Substitutions in a minibinder against a DUF2383 domain-containing protein

The target was a DUF2383 domain-containing protein from Bacillota, and the sequence used may represent a single domain. Its binding site was a largely helical surface on which methionines and phenylalanines lay alongside glutamates, lysines and serines. All structures and outcomes described here are computational predictions, and none was checked by experiment.

Target sequence: MNNKDNVVIEELNSLLEGNYMAIHGYERYIQHVKDPNIKKELQRIQQEHKQNSALIAERIQNLGGVPVDGPGFMGSMAEVMNKFKGTSDDTEFILKDAAESENKGIKMAEELVRGDLDDESRKVVEKILDVNRKHVSQLNNLLQ

Starting binder, 64 residues: MSKEERRRARNLRLVRLFWDESIDKTPELLERIKAYLEEVKDDPKLAGVAEAMIIHIEETLAAR

A model of the two together, with the target as the first chain:
């Protein structure tokens, strides 16, 4: 098996884990937010993360890898951090937390694009980036 | 670089990038988090996370 493909598969699986983490994070936001219009927007964003997870998983399969099926390391990290994190049902807190998380996902995807990706993997990650940047704009608009 | 060394480097990069900024980075809180991580590092579910987070906490404390 090609060492370059193994590295790309590992990087895409890390991105996929982050995307599953986003799905779980939006589930928590959706369960706590009171405003039905904001809830509906968060649900739409969560669905787009689900669609992106499917795209990443398919690319991993086409590289000969096995896509992860959950948040993995990212989920375990979140479990630890949640023990020491304050919680709030405040809408402004939720939207800011979501936007911060999306920005971190953007930084991860930007690092992958700058790396040594084959053309098809690059196309997938660039689509993920476009979607995540749209989410940040949507969240910031809700904060106005 | 071995597969295990790449995994550890990736874990540390992920902790640095995805650290939840709503958690205050005061020395007192970081030491409490580190103490918890030392208690759970033998749990196979958390061992990789504990290793990486302890390194990041130590880096943060040293840079103060």
């Amino acid at each position: 098996m090609n060492n370059k493909d193994n590295v790309v598969i590992e990087e895409l699986n890390s991105l996929l884990e982050g995307n599953y983490m986003a799905i779980h994070g939006y589930e928590r936001y959706i369960q706590h937010v009171k405003d039905p219009n904001i809830k509906k927007e968060l649900q739409r964003i969560q669905q787009e993360h689900k669609q992106n997870s499917a795209l990443i998983a398919e690319r991993i399969q086409n590289l000969g890898g096995v896509p992860v099926d959950g948040p993995g390391f990212m989920g375990s990290m979140a479990e630890v951090m949640n023990k020491f994190k304050g919680t709030s049902d405040d809408t402004e807190f939720i939207l800011k937390d979501a936007a911060e998380s999306e920005n971190k996902g953007i930084k991860m995807a930007e690092e992958l694009v700058r790396g040594d990706l084959d053309d098809e993997s690059r196309k997938v990650v660039e689509k993920i980036l476009d979607v995540n940047r749209k989410h940040v704009s949507q969240l910031n608009n809700l904060l106005q | 670089m071995s597969k295990e060394e790449r995994r550890r480097a990736r874990n540390l990069r992920l902790v640095r990038l995805f650290w939840d900024e709503s958690i205050d980075k005061t020395p007192e809180l970081l030491e409490r988090i580190k103490a918890y991580l030392e208690e759970v590092k033998d749990d196979p579910k958390l061992a990789g996370v504990a290793e990486a987070m302890i390194i990041h906490i130590e880096e943060t404390l040293a840079a103060r």

In the starting model, the binder's first helix placed N11, L14, V15, L17 and F18 against a patch that included target F73, M74, M77 and M108, while its arginines formed salt bridges with target E10 and E11. In the following loop, binder W19 and D20 reached target M81, K104 and K85. The remaining helices covered the target from F73 to K85.

The first mutant, I33V in the binder's third helix, strengthened the modelled interaction. Valine is a methyl group smaller than isoleucine but still touched target F84, which also gained a contact with binder L29. Binder E21 lost its contact with target E100, and binder K45 and L46 lost theirs with target S76. The smaller side chain may have let the helix settle differently around F84. This mutant became the running best.

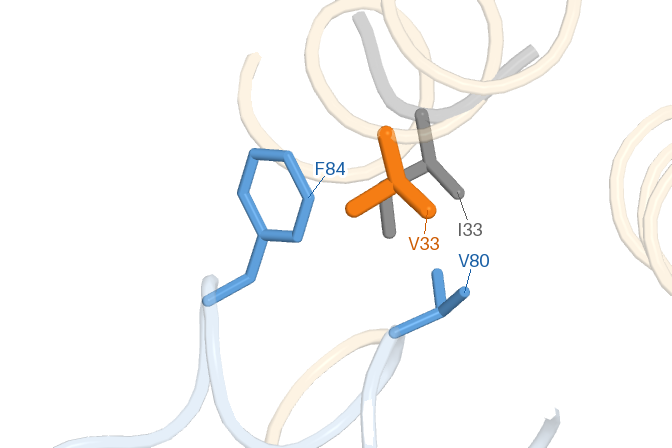
Binder I33V near target V80 and F84, with the old side chain in gray, the new one in orange and target residues in blue. Only one of the repeated predictions is pictured each time, with dashes for its possible hydrogen bonds; the text follows the consensus of the predictions, so the two can differ.

V49I, in the fourth helix, gave a weaker modelled interaction than the running best and was discarded. Both side chains lay against target F73, S76 and M77, and binder W19 gained a contact with M77. The contacts did not explain the decline, although the extra methyl group may have been hard to accommodate.

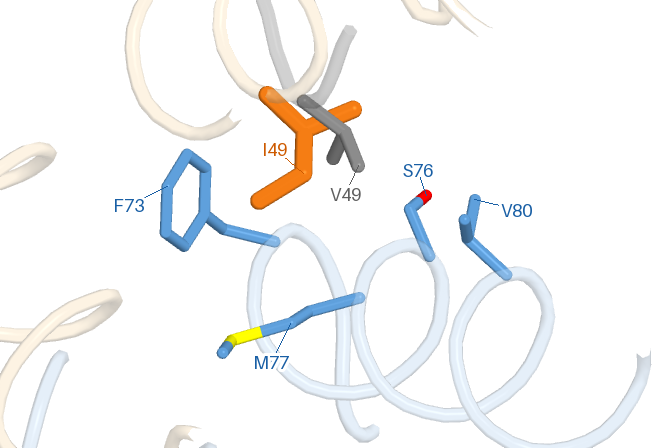
Binder V49I beside target F73, S76, M77 and V80.

With W19F/M53L, the modelled interaction became much weaker. Binder W19 had rested on target M81 and made a backbone hydrogen bond with target K104, while M53, in the binder's fourth helix, had touched target V80. The mutant could not be placed reliably on the target. Keeping both positions hydrophobic was evidently not enough, but the effect could not be assigned to either substitution.

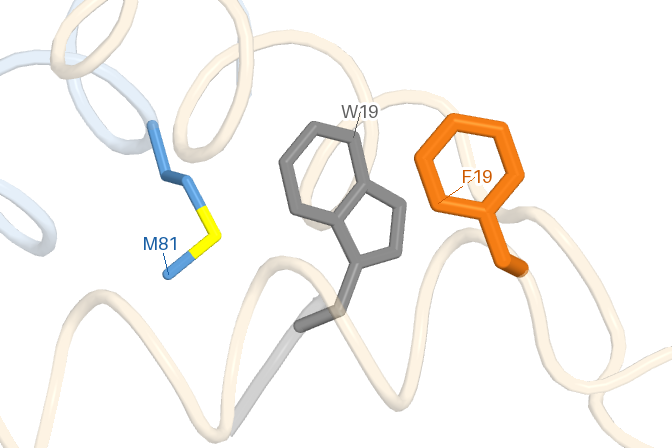
Binder W19F near target M81, with the mutant superimposed on the earlier design's pose.

F18W, in the first helix, made the modelled interaction stronger. In the running best, phenylalanine had contacted target M21, M74, M77, K104, G105 and M108. Tryptophan retained these neighbours, reached target S101 and added a backbone hydrogen bond with K104. Its larger ring probably filled this methionine-lined pocket more completely, outweighing the loss of the binder R13 salt bridge to target E111 and the binder L29 contact with target F84. The running best now carried F18W/I33V.

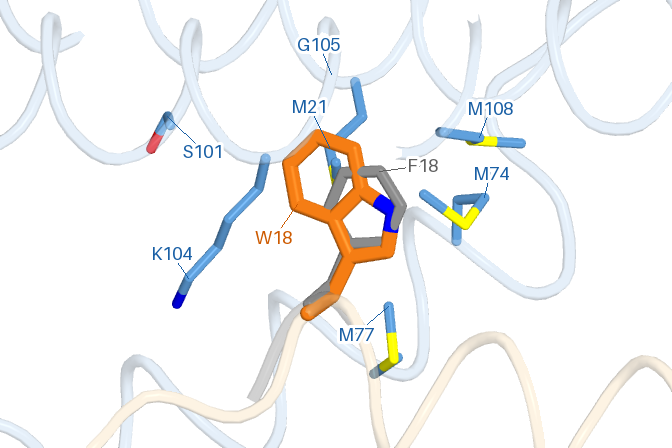
Binder F18W among target M21, M74, M77, S101, K104, G105 and M108.

The loop substitution W19P greatly weakened the modelled interaction. Proline only grazed target K104, whereas tryptophan had made a backbone hydrogen bond with it and covered target M81. Neighbouring binder W18 also lost its K104 hydrogen bond and its contacts with target S101 and M108. Proline restricts the backbone and lacks an amide hydrogen, so it may have distorted this whole segment. A new contact between binder R32 and target F84 did not compensate.

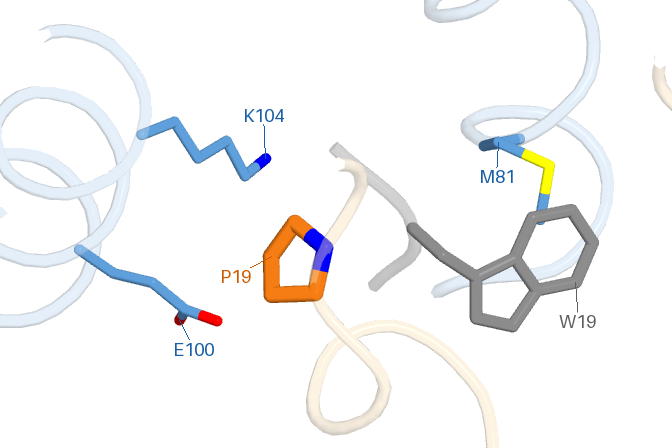
Binder W19P with target M81, E100 and K104.

V15Q left the modelled interaction far weaker than that of the running best. This valine of the first helix had sat against target F73 and M77, and with glutamine no dependable binding arrangement emerged. A longer, polar side chain was probably ill suited to nonpolar neighbours that offered its amide little hydrogen bonding.

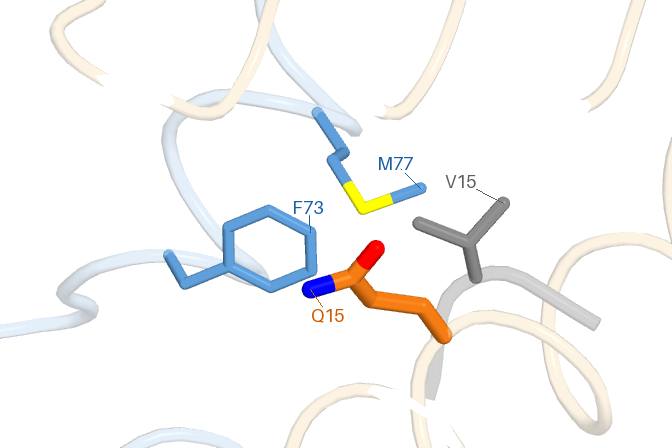
Binder V15Q beside target F73 and M77.

The modelled interaction weakened with D20F. Aspartate in this loop position had formed a salt bridge with target K85, while lying close to the negative charges of target D97 and E100. Phenylalanine removed both the attraction and the repulsion, and instead touched target M81, K85, E100, S101 and K104. Binder W18 lost its backbone hydrogen bond with K104, which suggested that the broader contact came at the expense of the neighbouring geometry.

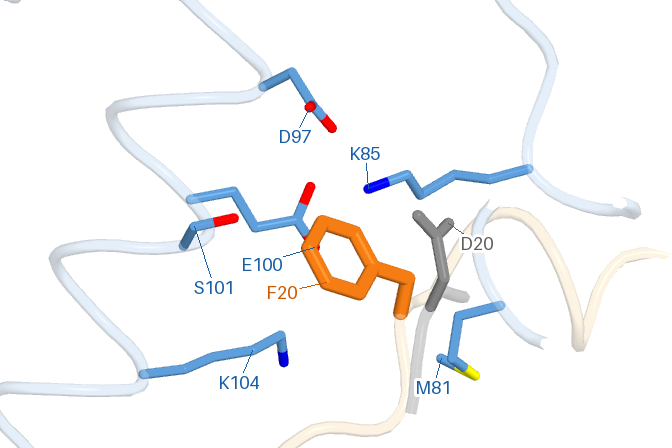
Binder D20F among target M81, K85, D97, E100, S101 and K104.

W18F/W19M produced a much weaker modelled interaction. The tryptophans had occupied the methionine-lined pocket and covered target M81, each with a backbone hydrogen bond to target K104. Without them, the binder's position on the target was uncertain. Earlier designs had docked with F18 alongside W19, so the loss of W19 probably contributed, although W19M was not examined in the presence of W18.

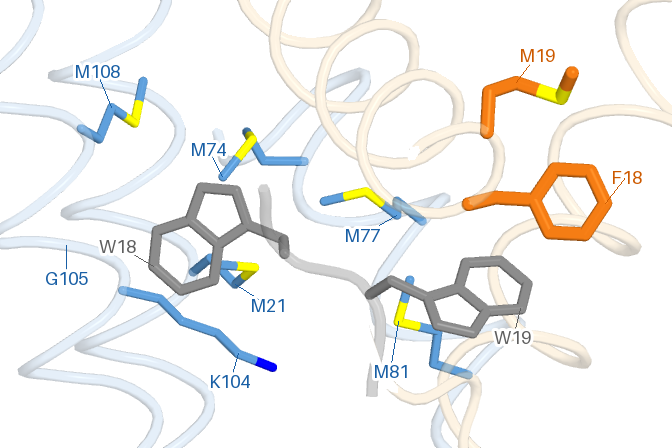
Binder W18F/W19M superimposed on the earlier design's pose, with target M21, M74, M77, M81, K104, G105 and M108.

W18I sharply reduced the modelled strength of the interaction. Isoleucine still touched target M74, M77 and K104 but no longer reached M21, S101, G105 or M108. The backbone hydrogen bonds from binder positions 18 and 19 disappeared, as did the binder D20 salt bridge to target K85, though binder R13 regained target E111. The order of tryptophan, then phenylalanine, then apparently isoleucine was consistent with a pocket that favored a large, flat ring.

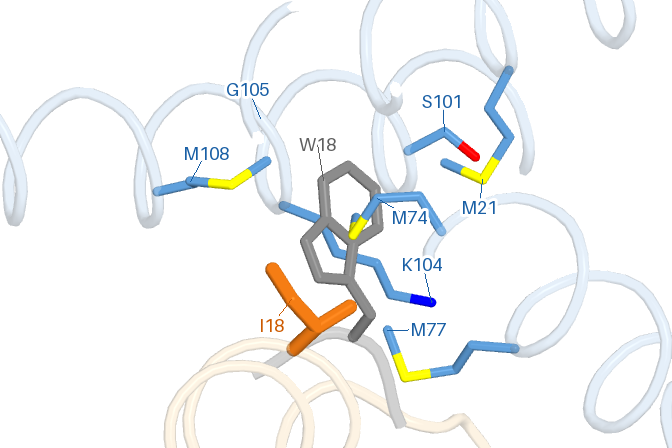
Binder W18I among target M21, M74, M77, S101, K104, G105 and M108.

For D20Q/I23W, the modelled interaction was much weaker. Glutamine gave up the salt bridge with target K85 and only brushed target K107. Tryptophan at position 23, in the second helix, kept the contact with target M81 and added K85. Binder L29 and R32 gained target F84, while binder W18 gained target M81 but lost S101, G105 and its K104 hydrogen bond. W18 may thus have been displaced in its pocket, by either substitution or by both.

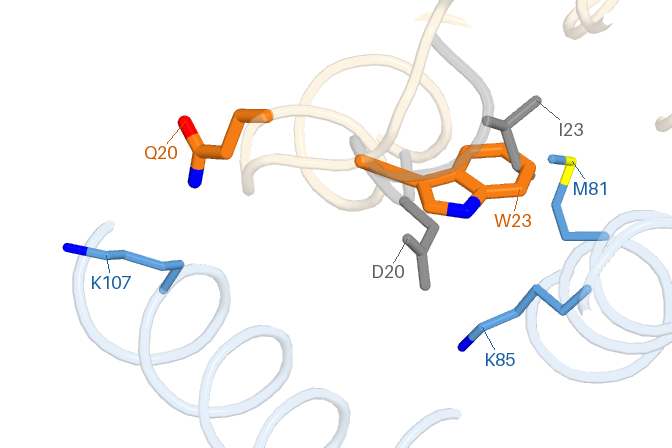
Binder D20Q/I23W with target M81, K85 and K107, the old binder overlaid on the new pose.

D20Y/L37A left the modelled interaction essentially unchanged, and the running best was retained. Neither new side chain held a persistent contact, so the binder D20 salt bridge to target K85 and the contact of third-helix L37 with target V80 were both lost. Binder V49 picked up V80, and binder R6 reached target V7. These gains, or relief of repulsion near target D97 and E100, may have balanced the losses. Neither original side chain was indispensable in this combination.

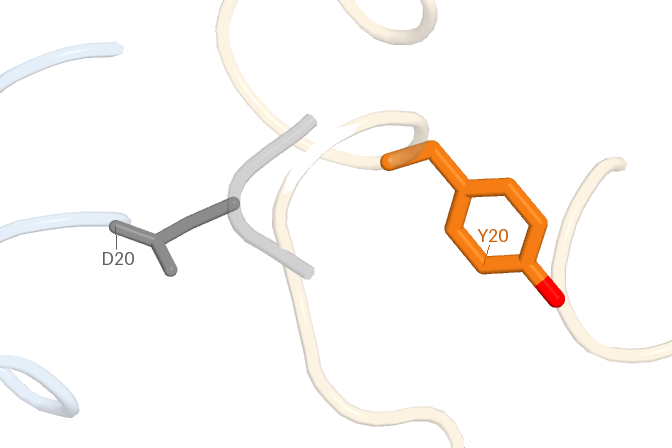
Binder D20Y, with the old binder overlaid on the new pose and no target residue near enough to be shown.

A large drop in modelled interaction strength followed N11Q/K45L. Glutamine at position 11 still touched target F73. At loop position 45, leucine exchanged the lysine's salt bridge with target E79 for a backbone hydrogen bond with target S76. Binder W18 and W19 both lost their hydrogen bonds with target K104, and new salt bridges from binder R13 and E21 to target E111 and K107, respectively, did not make up the difference. The roles of the two substitutions could not be separated.

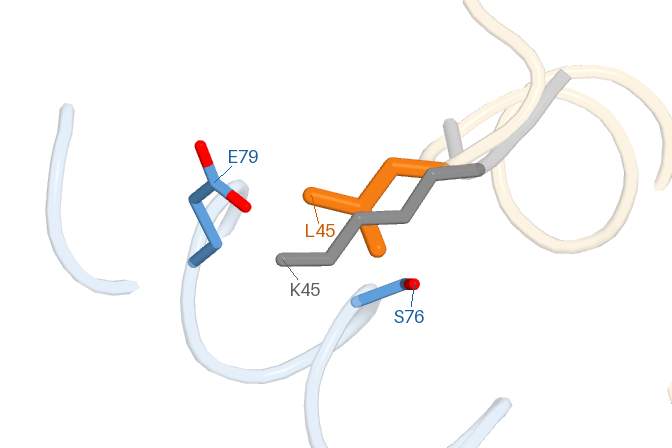
Binder K45L near target S76 and E79.

L17K, in the first helix, made the modelled interaction far weaker. Leucine had lain against target K107 and M108, whereas lysine paired with target E111. Binder L14 also lost M108, and binder R6 and R13 lost their salt bridges with target E10 and E11. Nonpolar coverage at this position appeared to be worth more than the new charge pair, perhaps because it helped seat the helix.

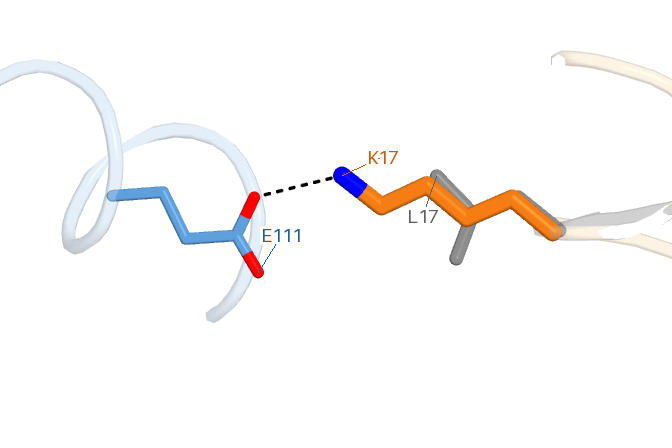
Binder L17K and target E111, with the old binder overlaid on the new pose.

With N11V, the modelled interaction weakened greatly. Asparagine had touched target F73, and the mutant yielded no reliable complex. That contact alone did not account for the result, since valine would ordinarily suit an aromatic neighbour. Its branching close to the backbone may have fitted poorly at this point in the first helix.

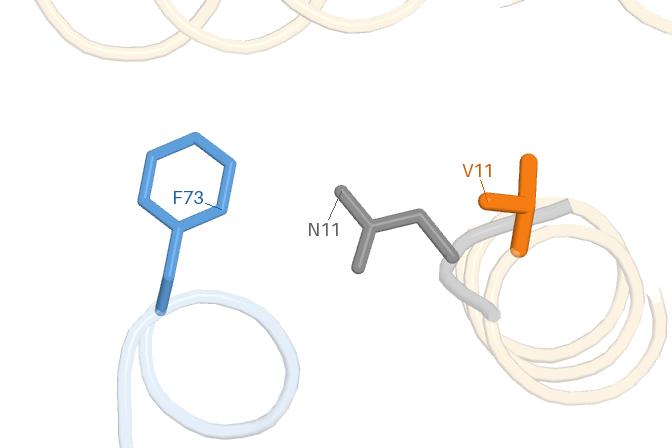
Binder N11V beside target F73.

I23V gave a weaker modelled interaction. Isoleucine had reached target M81 from the second helix, but the shorter valine made no lasting contact. Binder D20 also lost its close fit against target K85, although binder R13 gained a salt bridge with target E111. Position 23 seemed to need enough length to span the gap to the target.

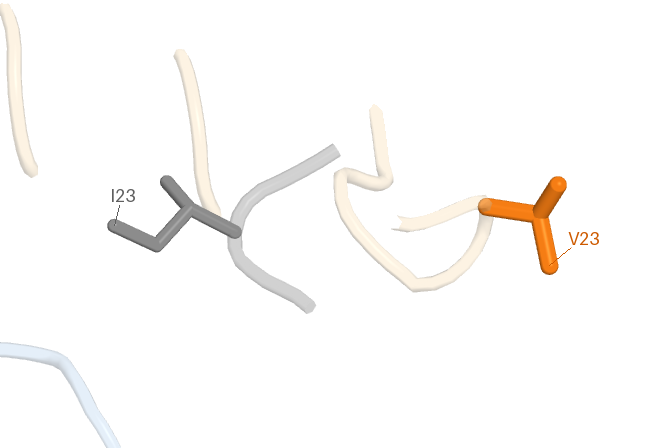
Binder I23V, with the old binder overlaid on the new pose and no target residue within drawing distance.

L14N/I23L strengthened the modelled interaction and became the running best. At position 14 in the first helix, leucine had touched target F73, M74 and M108; asparagine kept only M74 but formed a hydrogen bond with target S14. Leucine at position 23 retained target M81 and extended to F84 and K85. Binder R6 and L29 gained target V7 and F84, respectively, while binder L46 lost target S76 and binder M53 lost target M81. The new hydrogen bond, the wider reach of L23 or both could have been responsible, as neither substitution was made alone.

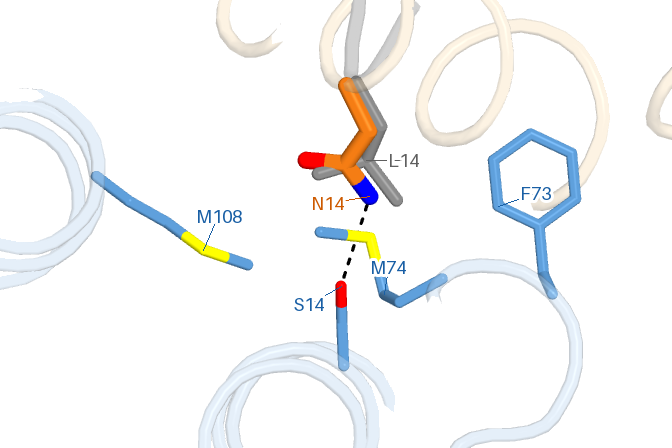
Binder L14N among target S14, F73, M74 and M108.

The best design overall carried L14N/F18W/I23L/I33V. Its interface was predicted with confidence, and its modelled interaction was much stronger than that of the starting binder.

Final binder: MSKEERRRARNLRNVRLWWDESLDKTPELLERVKAYLEEVKDDPKLAGVAEAMIIHIEETLAAR

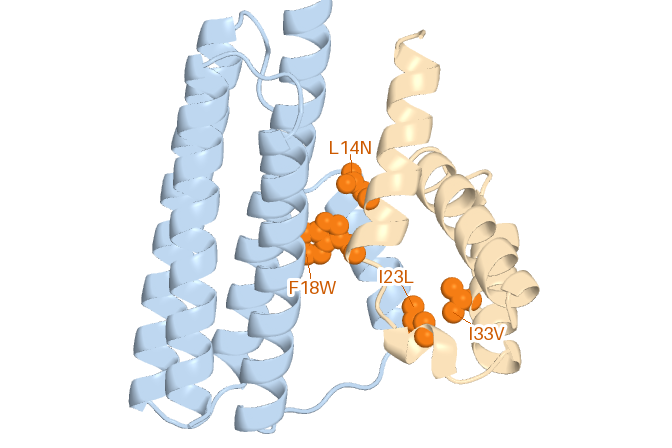
The final complex, with the target in pale blue, the binder in pale orange and the side chains of L14N/F18W/I23L/I33V as orange spheres.

Overall, the predictions favored a binder anchored by its first helix and the adjoining loop. Position 18 did best with tryptophan in the pocket lined by target M21, M74, M77 and M108, followed by tryptophan at 19, with both making backbone hydrogen bonds to target K104. Around this anchor, the models preferred nonpolar binder V15 against target F73 and M77, L17 against target K107 and M108, and asparagine at 11, with binder arginines facing target E10 and E11. Valine was favored over isoleucine at binder positions 33 and 49. Asparagine at 14, facing target S14, and leucine at 23, spanning target M81, F84 and K85, were favored as a pair, while positions 20 and 37 tolerated one joint replacement.

The predictions argued against smaller side chains at binder positions 18 and 23, proline at 19, glutamine at 15, lysine at 17, valine at 11 and phenylalanine at 20. Added contacts or salt bridges did not improve the modelled interaction when the mutant also lost a backbone hydrogen bond with target K104.